Interviewer: The target is a blue (type 1) copper domain-containing protein from Marinifilaceae.

Its sequence is: MKKIQTLLMLIALAFFTACSGGGGSDPDPDPGPGPGPGPVTPDFTVRVSVKTSAHPYFQTGHSEGFTINGEQGKELTLTRGTTYTFSVSTPGHPFYISTSTVGGGSGEVTNGVTNSMTTSGTLSFTPNGTHPDLLYYQCDIHNNMGWKINIVDP

The starting minibinder is: QQSLQEKYDEYFRMVKWYLRPKAAVGDNGDALDAEFKAYAKDMPKEFLEYLKKNYGDELSFFFSQ

Predicted starting complex, target first:
């Protein structure tokens, strides 16, 4: 029974402090009844499918991969200072921005990100001066589901 | 093919993801519980017994505690 308490404390401690990018605020399918009209069209739609040879990580890591706007492992190019939205519906595959070529929870980027690790909802990402020129989108659980995000200056 | 250790590492990452602080997630707790339940169907019985013993309180929705 002592082991149970120890494991609970250990879990609660580690991730709360180190990688918090802040509280995401985009819950559920209805983004809320905000008082005014807002953009409802995301920049990117994120889904999961079985990898084909079109995915850059085909036959590496997990057998499924992310699709962006229907494209297997789409390579993205984003501009610093612009906010991009990702409409995520990827049950079992938490979606996050990463420094890692592999994913599986490594290298989580939280600065400029809302709703990191979502499986259902909108993640927003605003690249800025703290980010390297090359990032990845990835799955928290599985390896090699994502691909490159190139970050360029305006 | 994937080794047994790699499979157990994935199961642990799923549990860690489910147990992340959810304060910013809002009302979608039922959807998260359903995702966990769906994923857990593939977990071996010994791993589920380990989870019940070690994480039973946090996973009470699943173990019906």
């Amino acid at each position: 029974m002592k082991k149970i308490q120890t494991l609970l404390m250990l879990i609660a401690l580690a991730f709360f402090t180190a990688c918090s990018g802040g509280g995401g605020s985009d819950p559920d399918p209805d983004p809320g009844p905000g008082p005014g009209p807002g953009p409802v069209t995301p920049d990117f739609t994120v889904r999961v499918s079985v990898k084909t040879s079109a995915h850059p990580y085909f036959q590496t890591g997990h057998s499924e991969g992310f699709t962006i706007n229907g494209e297997q492992g789409k390579e993205l190019t984003l501009t610093r200072g612009t906010t991009y939205t990702f409409s995520v519906s990827t049950p079992g595959h938490p979606f996050y921005i990463s420094t890692s070529t592999v994913g599986g929870g490594s290298g989580e980027v939280t600065n400029g990100v809302t709703n990191s690790m979502t499986t259902s909802g909108t993640l927003s990402f605003t690249p800025n001066g703290t980010h390297p020129d090359l990032l990845y989108y990835q799955c928290d659980i599985h390896n090699n589901m994502g691909w490159k995000i190139n970050i360029v200056d305006p | 093919q994937q080794s047994l250790q790699e499979k157990y590492d994935e199961y642990f990452r799923m549990v860690k993801w489910y147990l992340r602080p959810k304060a910013a997630v809002g009302d979608n707790g039922d959807a998260l519980d359903a995702e966990f339940k769906a994923y857990a169907k593939d977990m071996p019985k010994e791993f589920l017994e380990y989870l019940k013993k070690n994480y039973g309180d946090e996973l009470s929705f699943f173990f019906s505690q």

Designer: Every structure and binding outcome here is a computer prediction, not a measurement.

Interviewer: What does A24E do?

Designer: It is predicted to bind far more weakly. Ala24, on the binder's first helix, only grazes target Asn115. With the larger, charged glutamate, the binder cannot be placed reliably, so there are no new contacts to explain the drop.

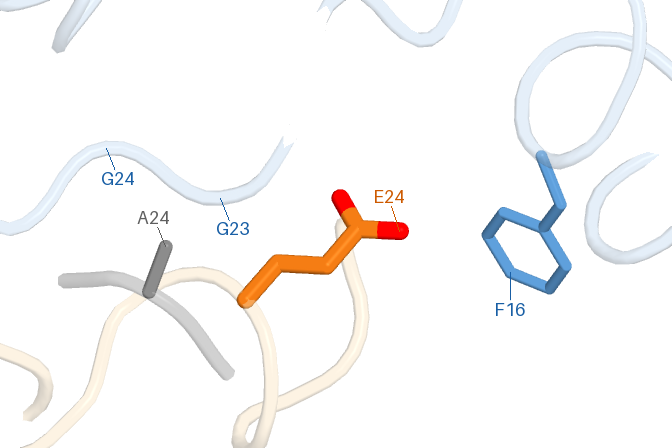
A24E overlaid on the parent's pose, with the old side chain gray, the new one orange, and target Phe16, Gly23 and Gly24 blue. These views use one predicted model apiece and draw its polar contacts as dashes; the text counts only contacts that most of the models share.

Interviewer: And S64N, in the binder's tail?

Designer: Predicted affinity is about the same, so the parent sequence stays. Neither polar side chain makes a lasting target contact. The pose shifts and binder Tyr39 comes to rest against target His142, with no net benefit.

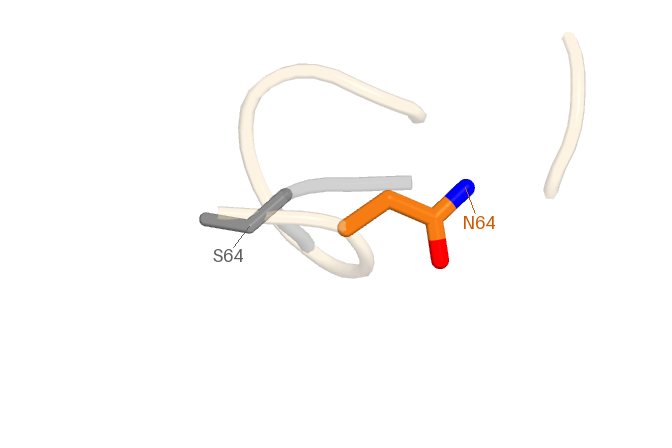
S64N, with no target residue near enough to draw.

Interviewer: How does L19I fare?

Designer: It underperforms badly in silico. Binder Leu19 has no consistent target contact, yet the variant lacks a dependable pose. Isoleucine branches close to the backbone and may fit the first helix less well.

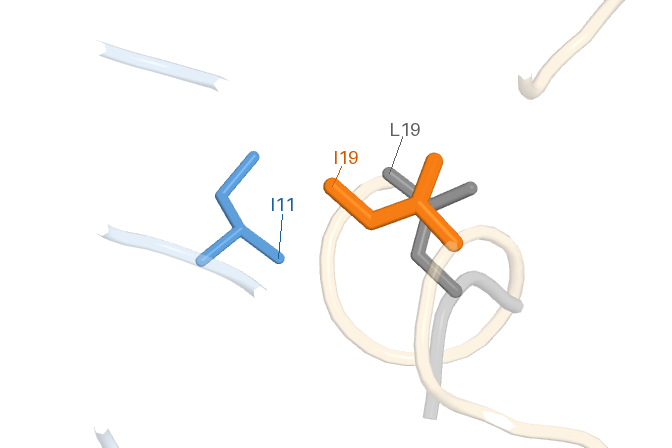
L19I overlaid on the parent's pose, with target Ile11.

Interviewer: What about its neighbour, R20I?

Designer: Predicted affinity is much lower. Binder Arg20 forms a salt bridge with target Glu108 and lies against target Met117. No convincing complex emerges with isoleucine, plausibly because it has neither the charge nor the reach.

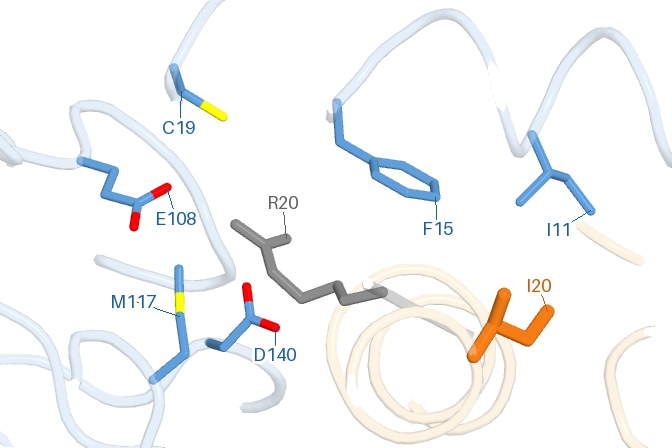
R20I overlaid on the parent's pose, with target residues including Glu108, Met117 and Asp140.

Interviewer: What happens with E10D?

Designer: It is predicted to impair binding severely. Glu10, on the binder's first helix, leans on target His142. Aspartate keeps the charge but is one methylene shorter, and the binder's placement becomes uncertain, suggesting that length matters.

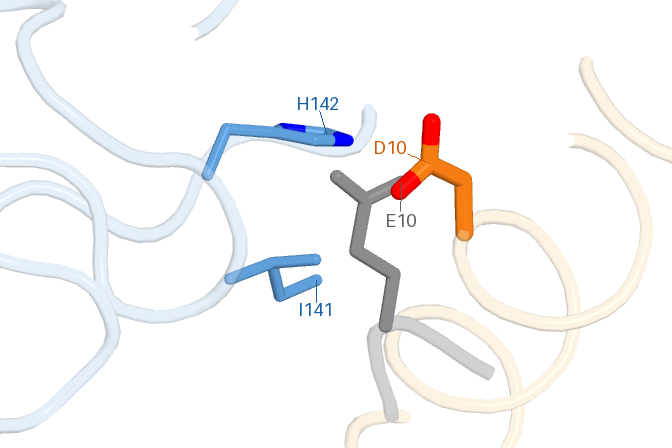
E10D beside target Ile141 and His142.

Interviewer: And E35S, on the second helix?

Designer: That variant comes out far behind in the prediction. Binder Glu35 hydrogen-bonds to the backbone of target Gly92 and to target Thr119, which it also presses against. Serine is probably too short to span those partners, and no reliable pose remains.

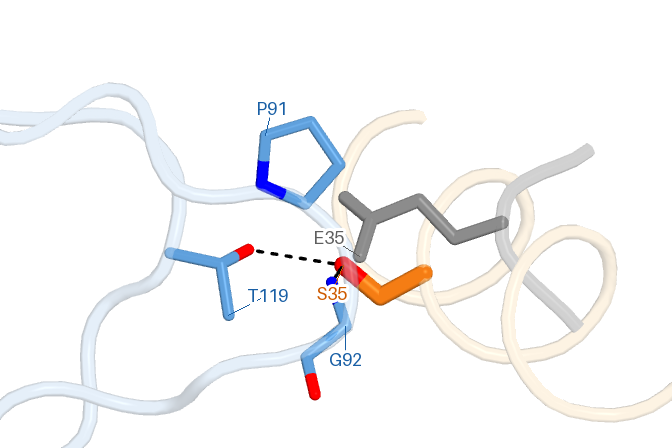
E35S beside target Pro91, Gly92 and Thr119.

Interviewer: What does R13K do on the first helix?

Designer: It is predicted to bind much more weakly. Binder Arg13 sits against target Gly104 and Ile141 and hydrogen-bonds to the latter's backbone. The lysine variant has no trustworthy placement, so charge alone may not replace arginine's flat guanidinium group.

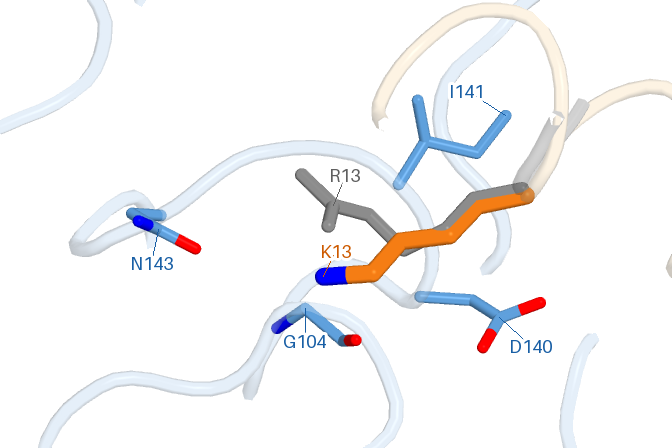
R13K overlaid on the parent's pose, with target Gly104, Asp140, Ile141 and Asn143.

Interviewer: And Y55W, on the third helix?

Designer: Predicted affinity is far lower. Neither ring holds a target contact, but the pose changes. Binder Gln2 meets target Gly61 and His62, and binder Glu10 hydrogen-bonds to that histidine. Meanwhile binder Trp17 loses its hydrogen bond to the backbone of target Met117, and binder Arg20 loses both its partners. The bulkier ring may act indirectly, prompting a poor trade of contacts.

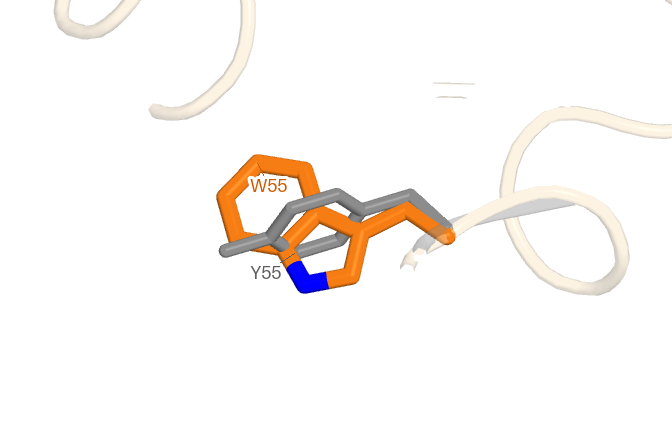
Y55W with the parent overlaid on the new pose and no target residue near enough to draw.

Interviewer: How about M14F?

Designer: It is predicted to bind more tightly and becomes the parent sequence. On the binder's first helix, both methionine and phenylalanine rest against target Ile141, though the pose shifts. The partner is unchanged, so my inference is that a rigid aromatic ring covers this hydrophobic side chain better than flexible methionine.

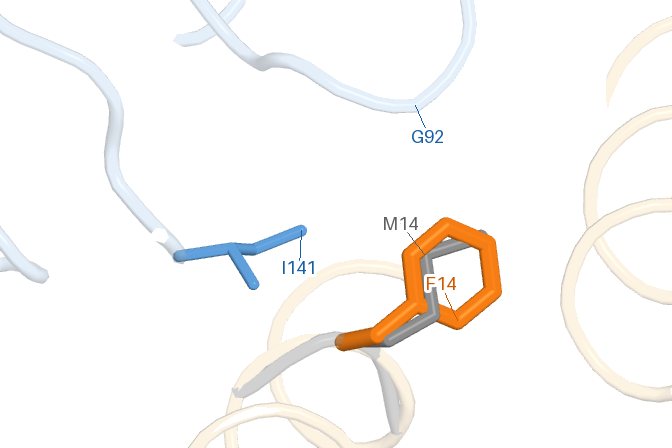
M14F with the parent overlaid on the new pose, beside target Gly92 and Ile141.

Interviewer: What does E10D do alongside Phe14?

Designer: It underperforms heavily in silico. Like glutamate, binder Asp10 touches target His142, but the binder shifts. Its Arg13 gains a hydrogen bond to target Asn143, while its Tyr39 loses one that the current parent makes to His142. The shorter side chain may keep its contact at the expense of the surrounding fit.

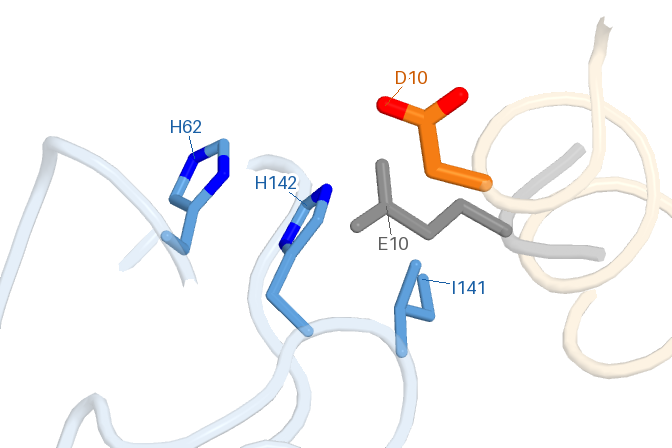
E10D beside target His62, Ile141 and His142.

Interviewer: And Y55F?

Designer: It comes out roughly level in the prediction and is not kept. With the hydroxyl gone and the pose shifted, binder Phe55 touches target Leu7, whereas tyrosine had no regular partner. An added contact need not raise predicted affinity.

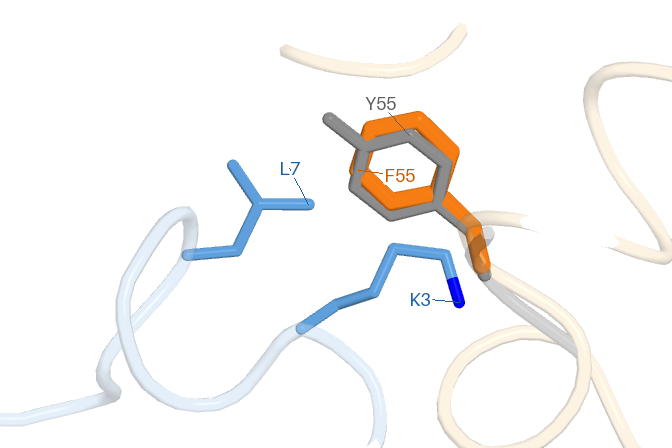
Y55F with the parent overlaid on the new pose, beside target Lys3 and Leu7.

Interviewer: What about P21Q?

Designer: This substitution is predicted to improve binding, and it joins M14F in the parent sequence. Binder Pro21 only brushes target Leu8, and Gln21 only brushes target Met117. As the pose shifts, however, binder Arg20 leaves target Glu108 and Met117 for a salt bridge with target Asp140. Proline cannot donate a backbone hydrogen bond, so replacing it may regularize the first helix and redirect the arginine.

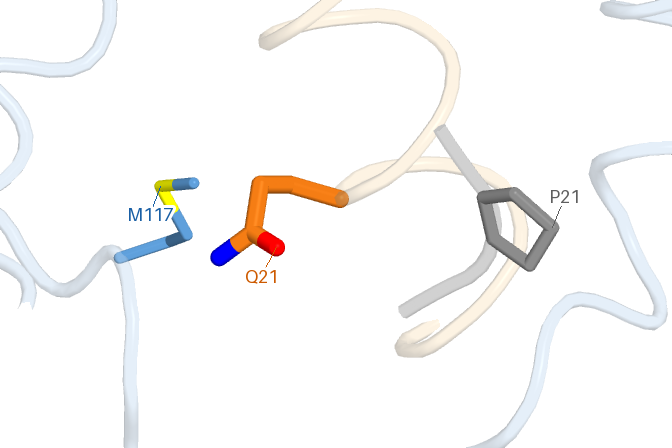
P21Q with the parent overlaid on the new pose, beside target Met117.

Interviewer: How does E10D fare with both substitutions present?

Designer: Predicted affinity is again much lower. Binder Glu10 now touches both Ile141 and His142 of the target, while Asp10, in an altered pose, reaches only His142. Insufficient length is a reasonable reading in all three backgrounds.

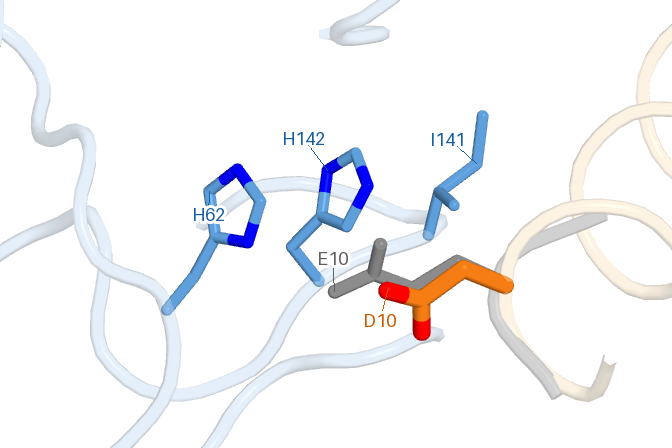
E10D with the parent overlaid on the new pose, beside target His62, Ile141 and His142.

Interviewer: And R13K in this parent sequence?

Designer: It comes out far behind in the prediction. Binder Lys13 keeps arginine's contact and backbone hydrogen bond with target Ile141, and even adds a bond to the backbone of target Gly104. But the pose moves, and binder Tyr39 loses its hydrogen bond to target His142. Arginine may support an orientation that suits the wider interface.

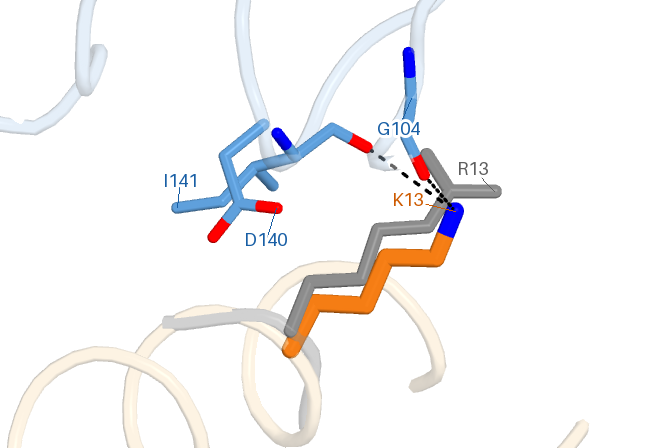
R13K with the parent overlaid on the new pose, beside target Gly104, Asp140 and Ile141.

Interviewer: What does K16V do?

Designer: It is predicted to impair binding sharply. Binder Lys16 has no persistent target partner and the variant cannot be positioned with confidence, so contacts do not explain this. Valine's low helix propensity might unsettle the first helix.

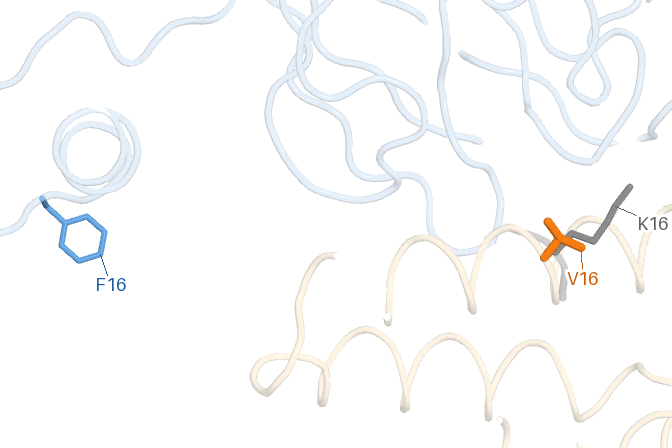
K16V beside target Phe16.

Interviewer: And Y39L?

Designer: That variant is predicted to bind far more weakly. Tyr39, on the binder's second helix, lies against target Gly92 and hydrogen-bonds to target His142. Leucine maintains neither contact, and the pose shifts. Ring and hydroxyl disappear together, so either loss could be responsible.

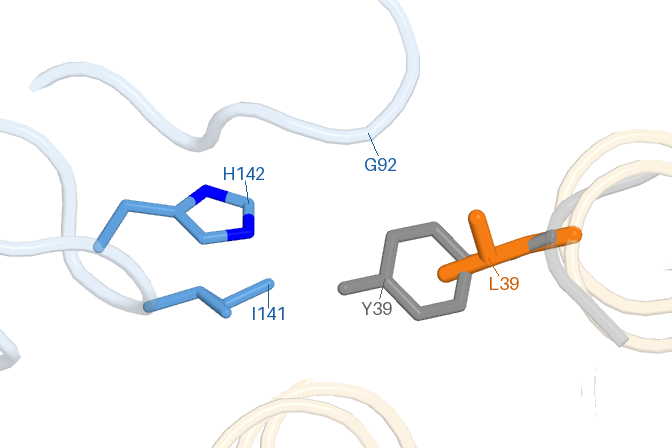
Y39L beside target Gly92, Ile141 and His142.

Interviewer: Which design is best overall?

Designer: M14F/P21Q, which comes out far ahead of the start in the prediction and has a confidently modelled interface.

Its sequence is: QQSLQEKYDEYFRFVKWYLRQKAAVGDNGDALDAEFKAYAKDMPKEFLEYLKKNYGDELSFFFSQ

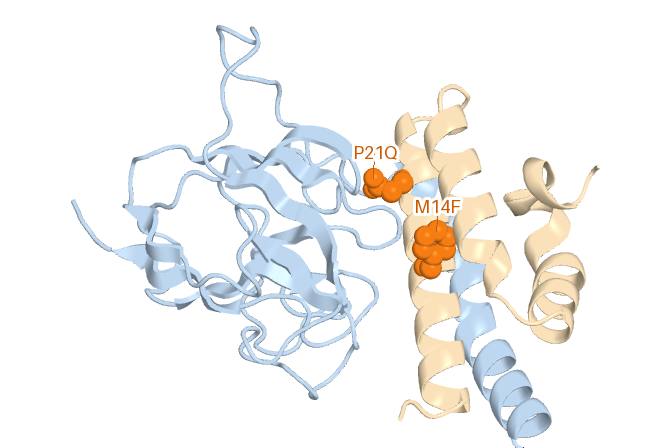
The whole final complex, with the target pale blue, the binder pale orange and the M14F/P21Q side chains as orange spheres.

Interviewer: What does this target want from a binder?

Designer: The predictions favor two helices set against the target's loops. On the first, the binder's Glu10, Arg13 and Phe14 gather around target Ile141: a long acidic side chain that also reaches target His142, an arginine that bonds to the backbone, and an aromatic ring. Binder Arg20 supplies a positive charge for target Asp140. Binder Trp17 covers target Pro94 and Thr119 and bonds to the backbone of target Met117, although no variant tests it.

On the second helix, they favor Glu35 for hydrogen bonds to target Gly92 and Thr119, and Tyr39 for linking target Gly92 and His142.

They disfavor shortening the binder's glutamates at 10 and 35, lysine at 13, and aliphatic replacements at 20 and 39. Among binder positions with little direct contact, they prefer glutamine to proline at 21, and count against valine at 16, isoleucine at 19, glutamate at 24 and tryptophan at 55.